Editing a nanobody against a tail terminator protein

The starting design is a 115-residue nanobody that sits against its target, a tail terminator protein, using one face of its framework together with its three variable loops, CDR1, CDR2 and CDR3. All the structures and binding effects described here are computed predictions, not measurements.

Target sequence: MSSTLIVYPYTPLLARDHLRQHLPLFELGEGVTVSTKPLPGADEERPLPYVRVSSDGGTRTAGLAATDELRLNIWHTDEGLAAELANLVEAIILAGPWPSGIRSITPRARPASPIPDPDTGDPMVVLGVTAAPKPRNL

Starting nanobody: EVQLVESGGGLVQTGDSLRLSCAASGSISSNSIMAWFRQAPGKQRELVARVNSDGKAYYADFAKVRFTISRDTAKQTVYLQMSSLRPEDTAVYYCAVGERYFFYWGQGTQVTVSS

Backbone model:
């Protein structure tokens, strides 16, 4: 009798790396900080523009492919720039080839109009994508 | 389709200089950005430098003093001149090109700097 142990990657880090490797290839991507960490608070200097990748959870259902719901927050100094950067970020993250550990990424929510961050006031766009993680055996 | 071919990597000693080249096959846009990235073993691929179509260059902090990026528009080629090389510069160096709707990566060239 044997059992197979499987491990899923932490897909926010993989998506962060994908963005870090591609944003510098575009003018709008100059100087963008990409992280899984929260934007520093209003009483600190903030490295704008800033993109955060985080998890909204996901599914691990027997007989179905696993999903990870990724949240992307995009902050900028100006509402127009936040919207434009959000469009570029969405285009990059939906474009393959994806990093090892992700089979695919599909859109979940279109970017809304920019809103001010309730804590800092910085213009912000929130968008969501669904990642299909690729497990590995132990 | 555009393919990128890096060359110029190799084994060198601390303090040496090395010039990397990357040529694009096929036509790239006049508005393209050409760039060099590097990836050391066990580390993430990181930007070294990029150059816009107008020749304006941007450098990572570690590269500002010792590395120079340039491009030859007629040859569709980007160069990375590396000086005063150190063991921590040991990595695979990747060429990349970004244009309006596409990005491209090269296969990488190994640079190894021995003590």
């Amino acid at each position: 009798m044997s059992s197979t142990l499987i491990v899923y990657p932490y897909t926010p880090l993989l998506a962060r790396d994908h963005l870090r490797q591609h944003l510098p290839l575009f003018e709008l991507g100059e100087g963008v900080t990409v992280s899984t960490k929260p934007l520093p608070g209003a009483d600190e200097e903030r490295p704008l523009p800033y993109v955060r990748v985080s998890s909204d959870g996901g599914t691990r259902t027997a007989g179905l492919a696993a999903t990870d719901e990724l949240r992307l927050n995009i902050w900028h100094t100006d509402e127009g720039l936040a919207a434009e950067l959000a469009n570029l970020v969405e285009a990059i993250i939906l474009a393959g080839p994806w990093p090892s550990g992700i089979r695919s990424i599909t859109p979940r929510a279109r970017p809304a109009s920019p809103i001010p961050d309730p804590d800092t006031g910085d213009p912000m766009v929130v968008l969501g994508v669904t990642a299909a993680p690729k497990p590995r055996n132990l | 389709e555009v393919q990128l071919v890096e060359s110029g990597g190799g084994l060198v000693q601390t303090g040496d200089s090395l010039r990397l080249s990357c040529a694009a096959s096929g036509s790239i846009s006049s508005n393209s950005i050409m760039a060099w990235f590097r990836q050391a073993p066990g580390k993430q691929r990181e930007l070294v430098a990029r150059v816009n179509s107008d020749g304006k260059a941007y450098y990572a902090d570690f590269a500002k003093v010792r590395f120079t990026i340039s491009r030859d528009t007629a040859k569709q080629t980007v160069y990375l001149q590396m000086s005063s090389l150190r063991p921590e510069d040991t990595a695979v160096y990747y060429c990349a090109v970004g244009e309006r709707y596409f990005f491209y990566w090269g296969q990488g060239t190994q640079v190894t700097v021995s003590s």

Residues are numbered sequentially along each chain, not by an antibody scheme. The site centres on a largely helical stretch of the target, from Gln21 to Glu27, where Pro24, Leu25 and the loop residue Phe26 offer a nonpolar patch. The binder covers this stretch with Ile33 of CDR1, Ala96 and Phe103 of CDR3, and the framework residues Phe37, Arg45, Leu47 and Trp105. In CDR2, binder Arg50 and Tyr58 add polar contacts with target Glu30.

Round 1 makes the edit F102T in CDR3, and predicted binding improves. The binder's Phe102 only grazes target Phe26, and threonine does the same, so the contacts do not explain the gain. Possibly a small polar side chain suits a position where a large ring finds little to cover. F102T is carried forward in the working design, the best design so far and the base for each new edit.

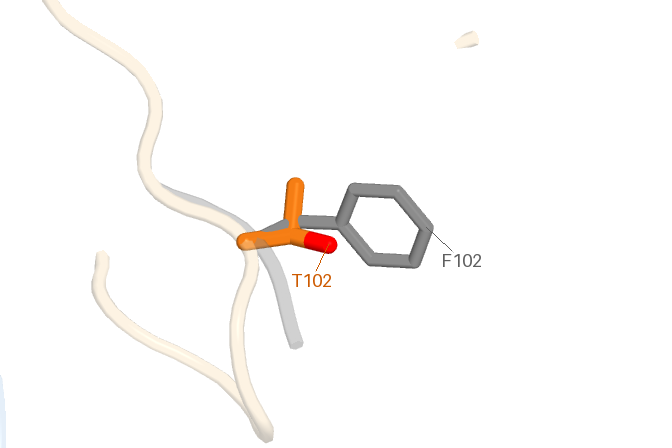
F102T is shown with the old side chain in gray and the new one in orange; target residues, blue in close-ups, are too distant to be drawn here. Each close-up shows one of several predicted models, with close polar atoms joined by dashes; the discussion ignores those that don't recur across predictions.

Round 2 tries I33T, and the prediction is a far worse binder. The binder's Ile33 lies against target Leu25, Phe26 and Glu27, whereas with threonine the nanobody cannot be placed reliably on the target. Threonine is shorter and more polar, so it may cover too little of the patch in this design. The edit is dropped.

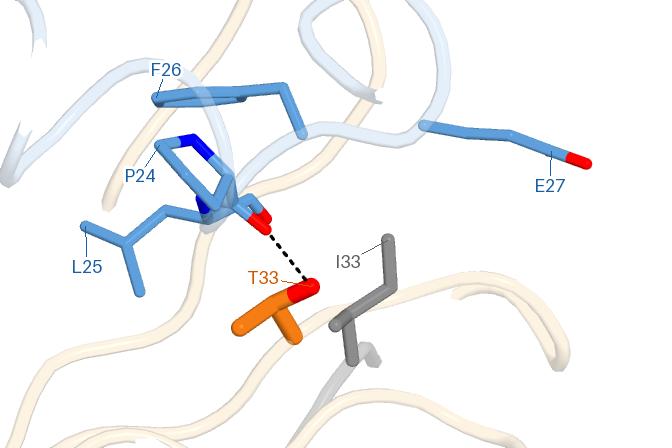
I33T is shown beside target Pro24, Leu25, Phe26 and Glu27.

In round 3, incorporating R50P is expected to reduce affinity sharply. The binder's Arg50 hydrogen bonds to the backbone of target Pro24 and Phe26 and forms a salt bridge with target Glu30. The variant has no dependable bound structure. Proline can supply neither the hydrogen bond donors nor the charge, and it may also distort the binder's backbone. Arginine stays.

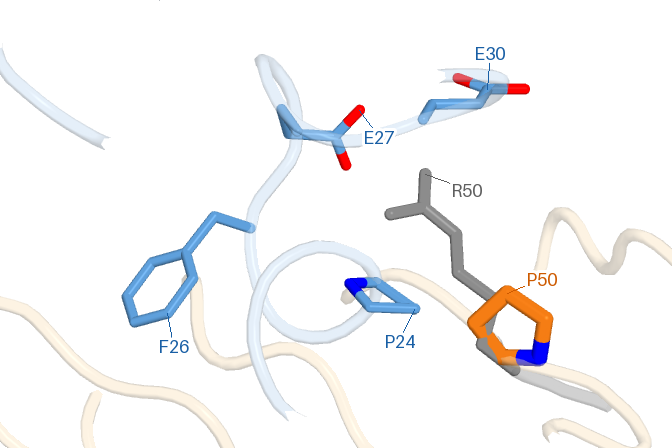
R50P is laid onto the earlier design's pose, with target Pro24, Phe26, Glu27 and Glu30.

In round 4, the sequence containing I33T+D54R is predicted to bind much more loosely. The binder's Asp54, in CDR2, has no steady target partner, while its Ile33 touches target Leu25, Phe26 and Glu27. How the variant would sit is unresolved. Since I33T alone causes a large loss in this same working design, there is no need to blame D54R. The pair is set aside.

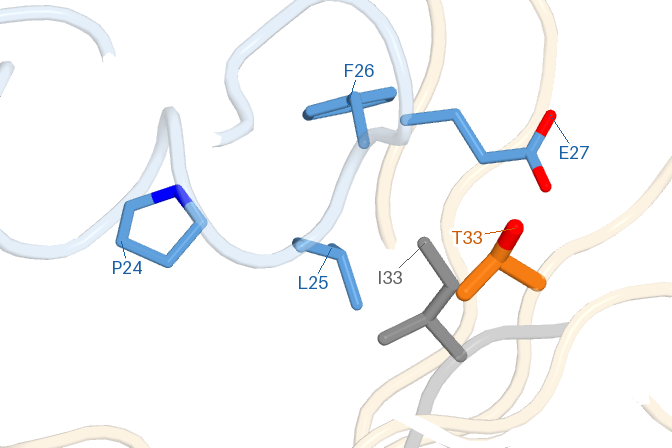
The I33T edit of the pair is shown with target Pro24, Leu25, Phe26 and Glu27.

Round 5 brings F103I, and computationally this binder compares favorably with the working design. The binder's Phe103 rests on target His22, Phe26 and Ala95. Isoleucine keeps His22 and Phe26 but exchanges Ala95 for Leu25, which suggests that a compact, branched hydrocarbon fits the centre of the patch better than a flat ring.

The surrounding interface also shifts. Binder Phe37 gains target His22, binder Gln44 reaches target Pro99, and binder Tyr101 meets target Asn87. Meanwhile binder Phe37 and Leu47 leave target Pro24, and binder Arg45 leaves target Gln21. The gain may therefore reflect a changed seating as well as a local fit. The working design now carries F102T+F103I.

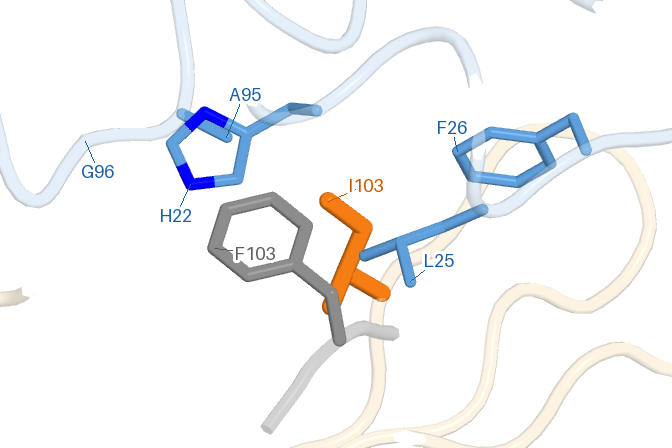
F103I is shown among target His22, Leu25, Phe26, Ala95 and Gly96.

Introduced into the working design in round 6, Y101E+T102F produces a large loss in predicted binding. The binder's Tyr101 lies on target Asn87 and Leu88, its Thr102 just brushes target Phe26, and the variant has no clear placement. Glutamate replaces an aromatic ring with a negative charge near target Glu84, which could repel it, while T102F undoes an earlier gain. Either edit could contribute, and neither is kept.

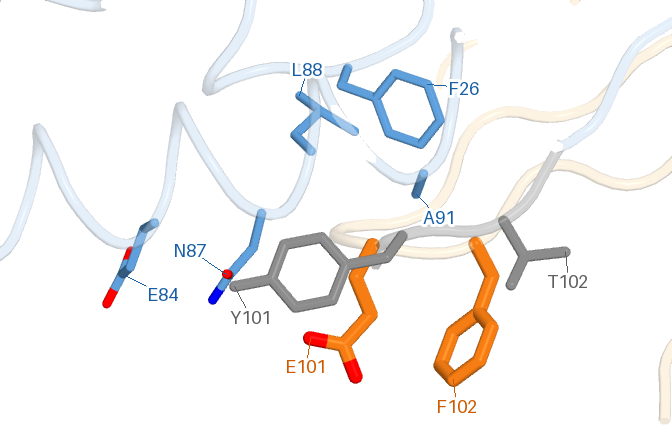
Y101E+T102F is laid onto the earlier design's pose, with target Phe26, Glu84, Asn87, Leu88 and Ala91.

With R50V in round 7, modelled binding suffers badly. In the current working design, binder Arg50 simply leans on target Pro24, without its earlier hydrogen bonds and salt bridge. Even so, valine leaves the complex without a reliable arrangement. Both valine and proline are much shorter than arginine, so reach may matter here, although neither edit separates length from charge. Arg50 is retained.

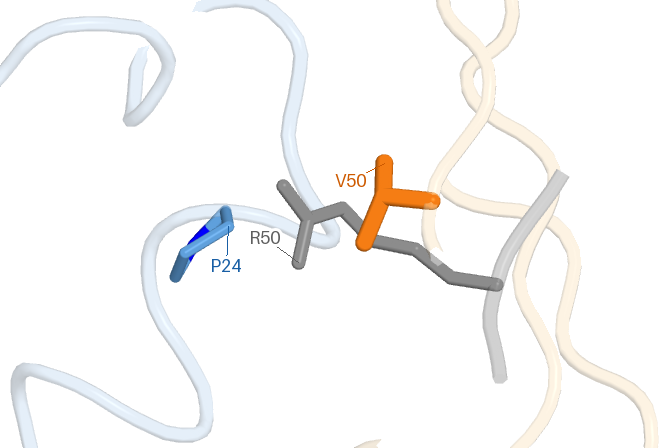
R50V is shown next to target Pro24.

Round 8 tests R100G in CDR3, which is predicted to give a much poorer binder. The binder's Arg100 makes only glancing contact with target Phe26 and Leu88, too little to explain why the glycine variant finds no settled position. Glycine frees the backbone, so it may loosen the loop that presents binder Tyr101 and Ile103. The edit is discarded.

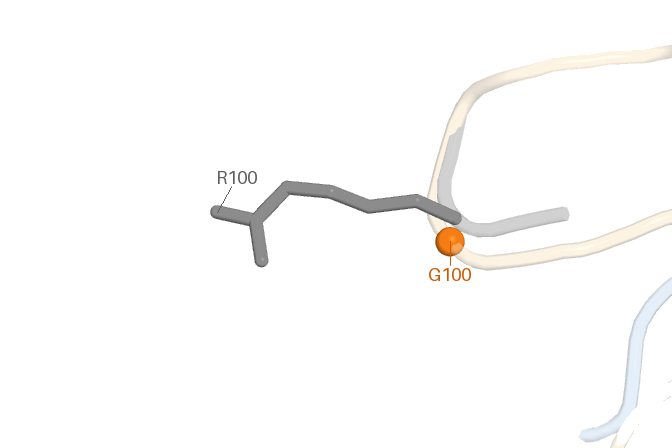
R100G is shown with no target residue near enough to be drawn.

Incorporating A35F in round 9 is expected to lower affinity greatly. The binder's Ala35, in CDR1, only just reaches target Leu25, and with phenylalanine no trustworthy complex emerges. A light contact need not mean spare room. The binder's Ile33, Phe37 and Ile103 already gather around this part of the target, and another ring probably crowds them. Alanine stays.

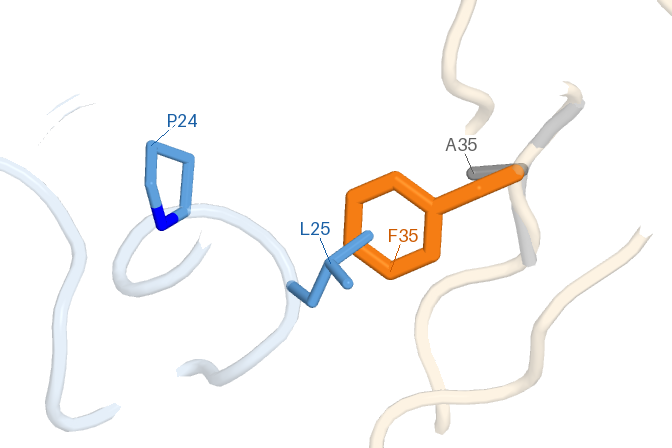
A35F is laid onto the earlier design's pose, with target Pro24 and Leu25.

In round 10, the sequence containing G98S is computed to bind far less tightly. The binder's Gly98, in CDR3, skims target Leu25 and Phe26, while the serine variant's position is uncertain. There may be no space for even a small polar side chain, or the loop may need a backbone shape that glycine adopts most easily. The working design is unchanged.

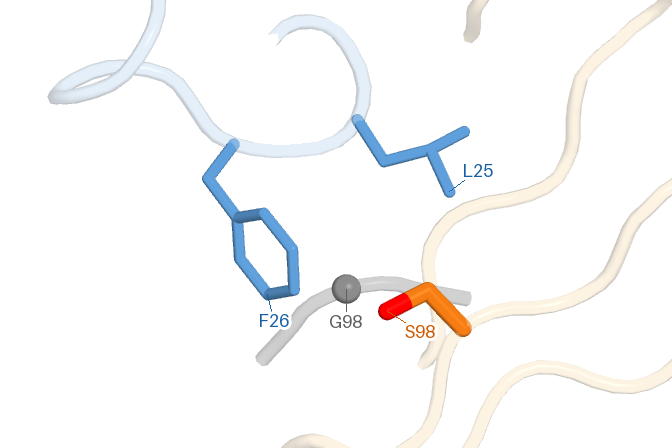
G98S is shown beside target Leu25 and Phe26.

Round 11 combines N31S+Y101L, and computationally this binder compares very unfavorably with the working design. Beforehand, binder Asn31 in CDR1 hydrogen bonds to target Glu27, and binder Tyr101 covers target Asn87 and Leu88. Afterwards no contacts can be assigned with confidence. Serine may be too short for that bond, and leucine lacks tyrosine's flat face, but this round cannot separate the two effects. Both edits are dropped.

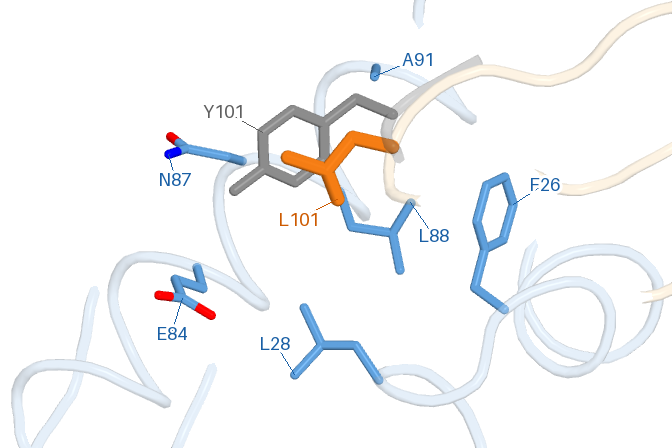
The Y101L edit of the pair is laid onto the earlier design's pose, with target Phe26, Leu28, Glu84, Asn87, Leu88 and Ala91.

Introduced alone in round 12, Y101L produces a steep loss in predicted binding. The tyrosine contacts with target Asn87 and Leu88 give way to a poorly defined complex. Y101L is thus sufficient for a large loss, and the effect of N31S remains unknown. Being hydrophobic is apparently not enough at this position, and tyrosine stays.

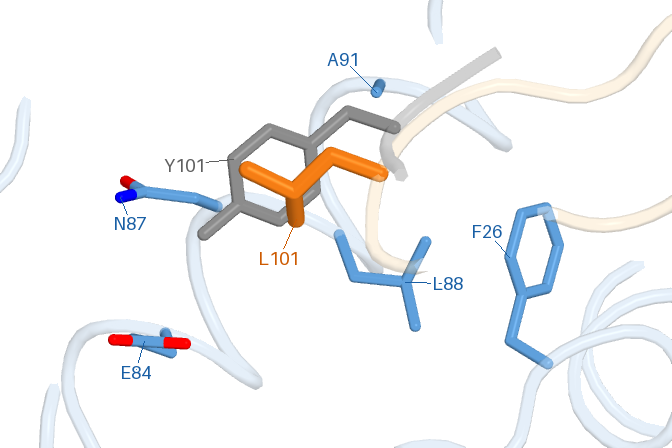
Y101L is shown with target Phe26, Glu84, Asn87, Leu88 and Ala91.

With Y101H in round 13, predicted binding suffers heavily. This variant does have a defined placement, in which histidine keeps tyrosine's contact with target Leu88 but touches target Ala91 instead of Asn87. Taken with the leucine and glutamate variants, this suggests that a ring helps seat the binder, but that this target helix prefers tyrosine's larger surface and longer reach. The edit is not kept.

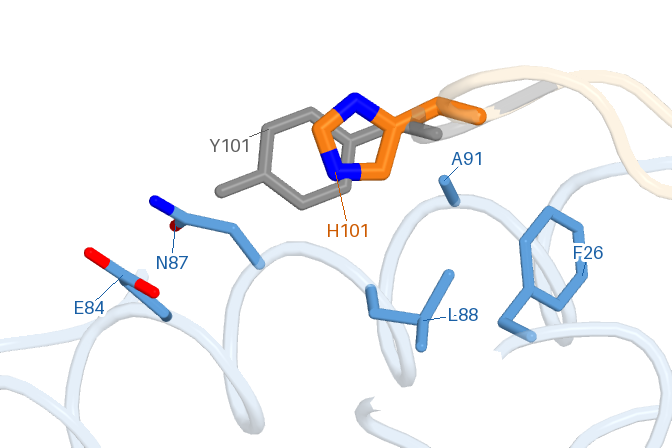
Y101H is shown with target Phe26, Glu84, Asn87, Leu88 and Ala91.

Round 14 returns to I33T+D54R, and the prediction is a better binder. The binder's Ile33 touches target Leu25 and Phe26, whereas Thr33 touches only Leu25. Binder Arg54, like the aspartate it replaces, has no lasting target contact, and elsewhere binder Leu47 gains target Gln21. These small changes do not clearly explain the gain, and neither edit can be credited alone. Both join the working design.

The same pair causes a large predicted loss in round 4, and the only sequence difference between the two settings is F103I. Plausibly, once binder Ile103 covers target Leu25 and the interface has shifted, less depends on isoleucine at binder position 33. An edit's value can change with the sequence around it.

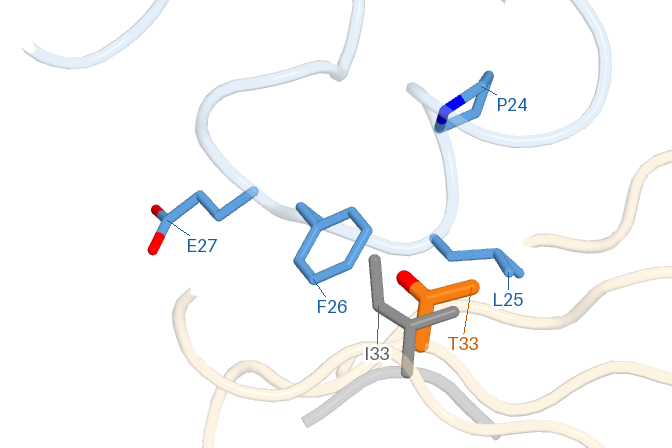
The I33T edit of the pair is shown beside target Pro24, Leu25, Phe26 and Glu27.

In round 15, incorporating A35E is expected to reduce affinity severely. The binder's Ala35 lightly touches target Leu25, and the glutamate variant cannot be positioned with any certainty. Burying a charge beside a leucine is likely to be costly. Because uncharged phenylalanine also fares badly here, however, limited space is the simplest shared explanation. Alanine is retained.

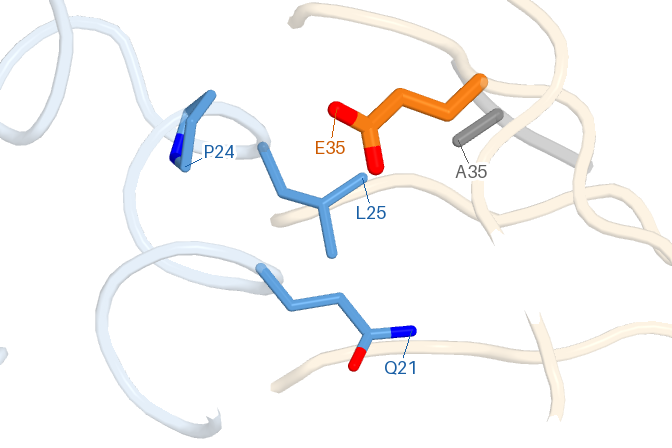
A35E is shown with target Gln21, Pro24 and Leu25.

The best design overall carries I33T+D54R+F102T+F103I. It is predicted to bind far better than the starting design, and its interface is modelled with confidence.

Final nanobody: EVQLVESGGGLVQTGDSLRLSCAASGSISSNSTMAWFRQAPGKQRELVARVNSRGKAYYADFAKVRFTISRDTAKQTVYLQMSSLRPEDTAVYYCAVGERYTIYWGQGTQVTVSS

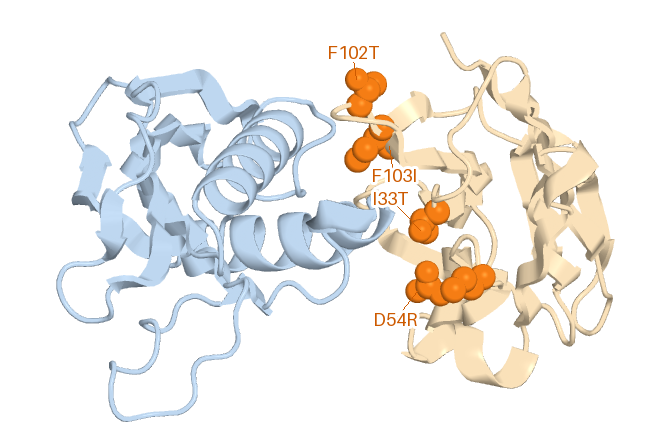
The whole final complex is shown with the target in pale blue, the binder in pale orange and the side chains that differ from the start as orange spheres.

Against this target, the predictions favor close nonpolar cover of target His22, Leu25 and Phe26, supplied by a branched isoleucine at binder position 103 with help from the aromatic framework residues Phe37 and Trp105. Around that centre, they favor tyrosine at binder position 101 against target Asn87 and Leu88, and a long arginine at binder position 50 against target Pro24. The modelled rim is polar, with hydrogen bonds from binder Asn31 to target Glu27, binder Gln44 to target Ser100, and the backbone of binder Leu47 to target Gln21, though no round isolates their value.

Elsewhere on the binder, the predictions favor threonine over phenylalanine at 102, and they accept threonine at 33 only in the design that also has Ile103 and Arg54. They argue against shortening Arg50, replacing Tyr101 with a smaller side chain, or exchanging Arg100 for glycine. They also favor keeping Ala35 and Gly98 small, with no added bulk or polarity where the binder passes close to target Leu25.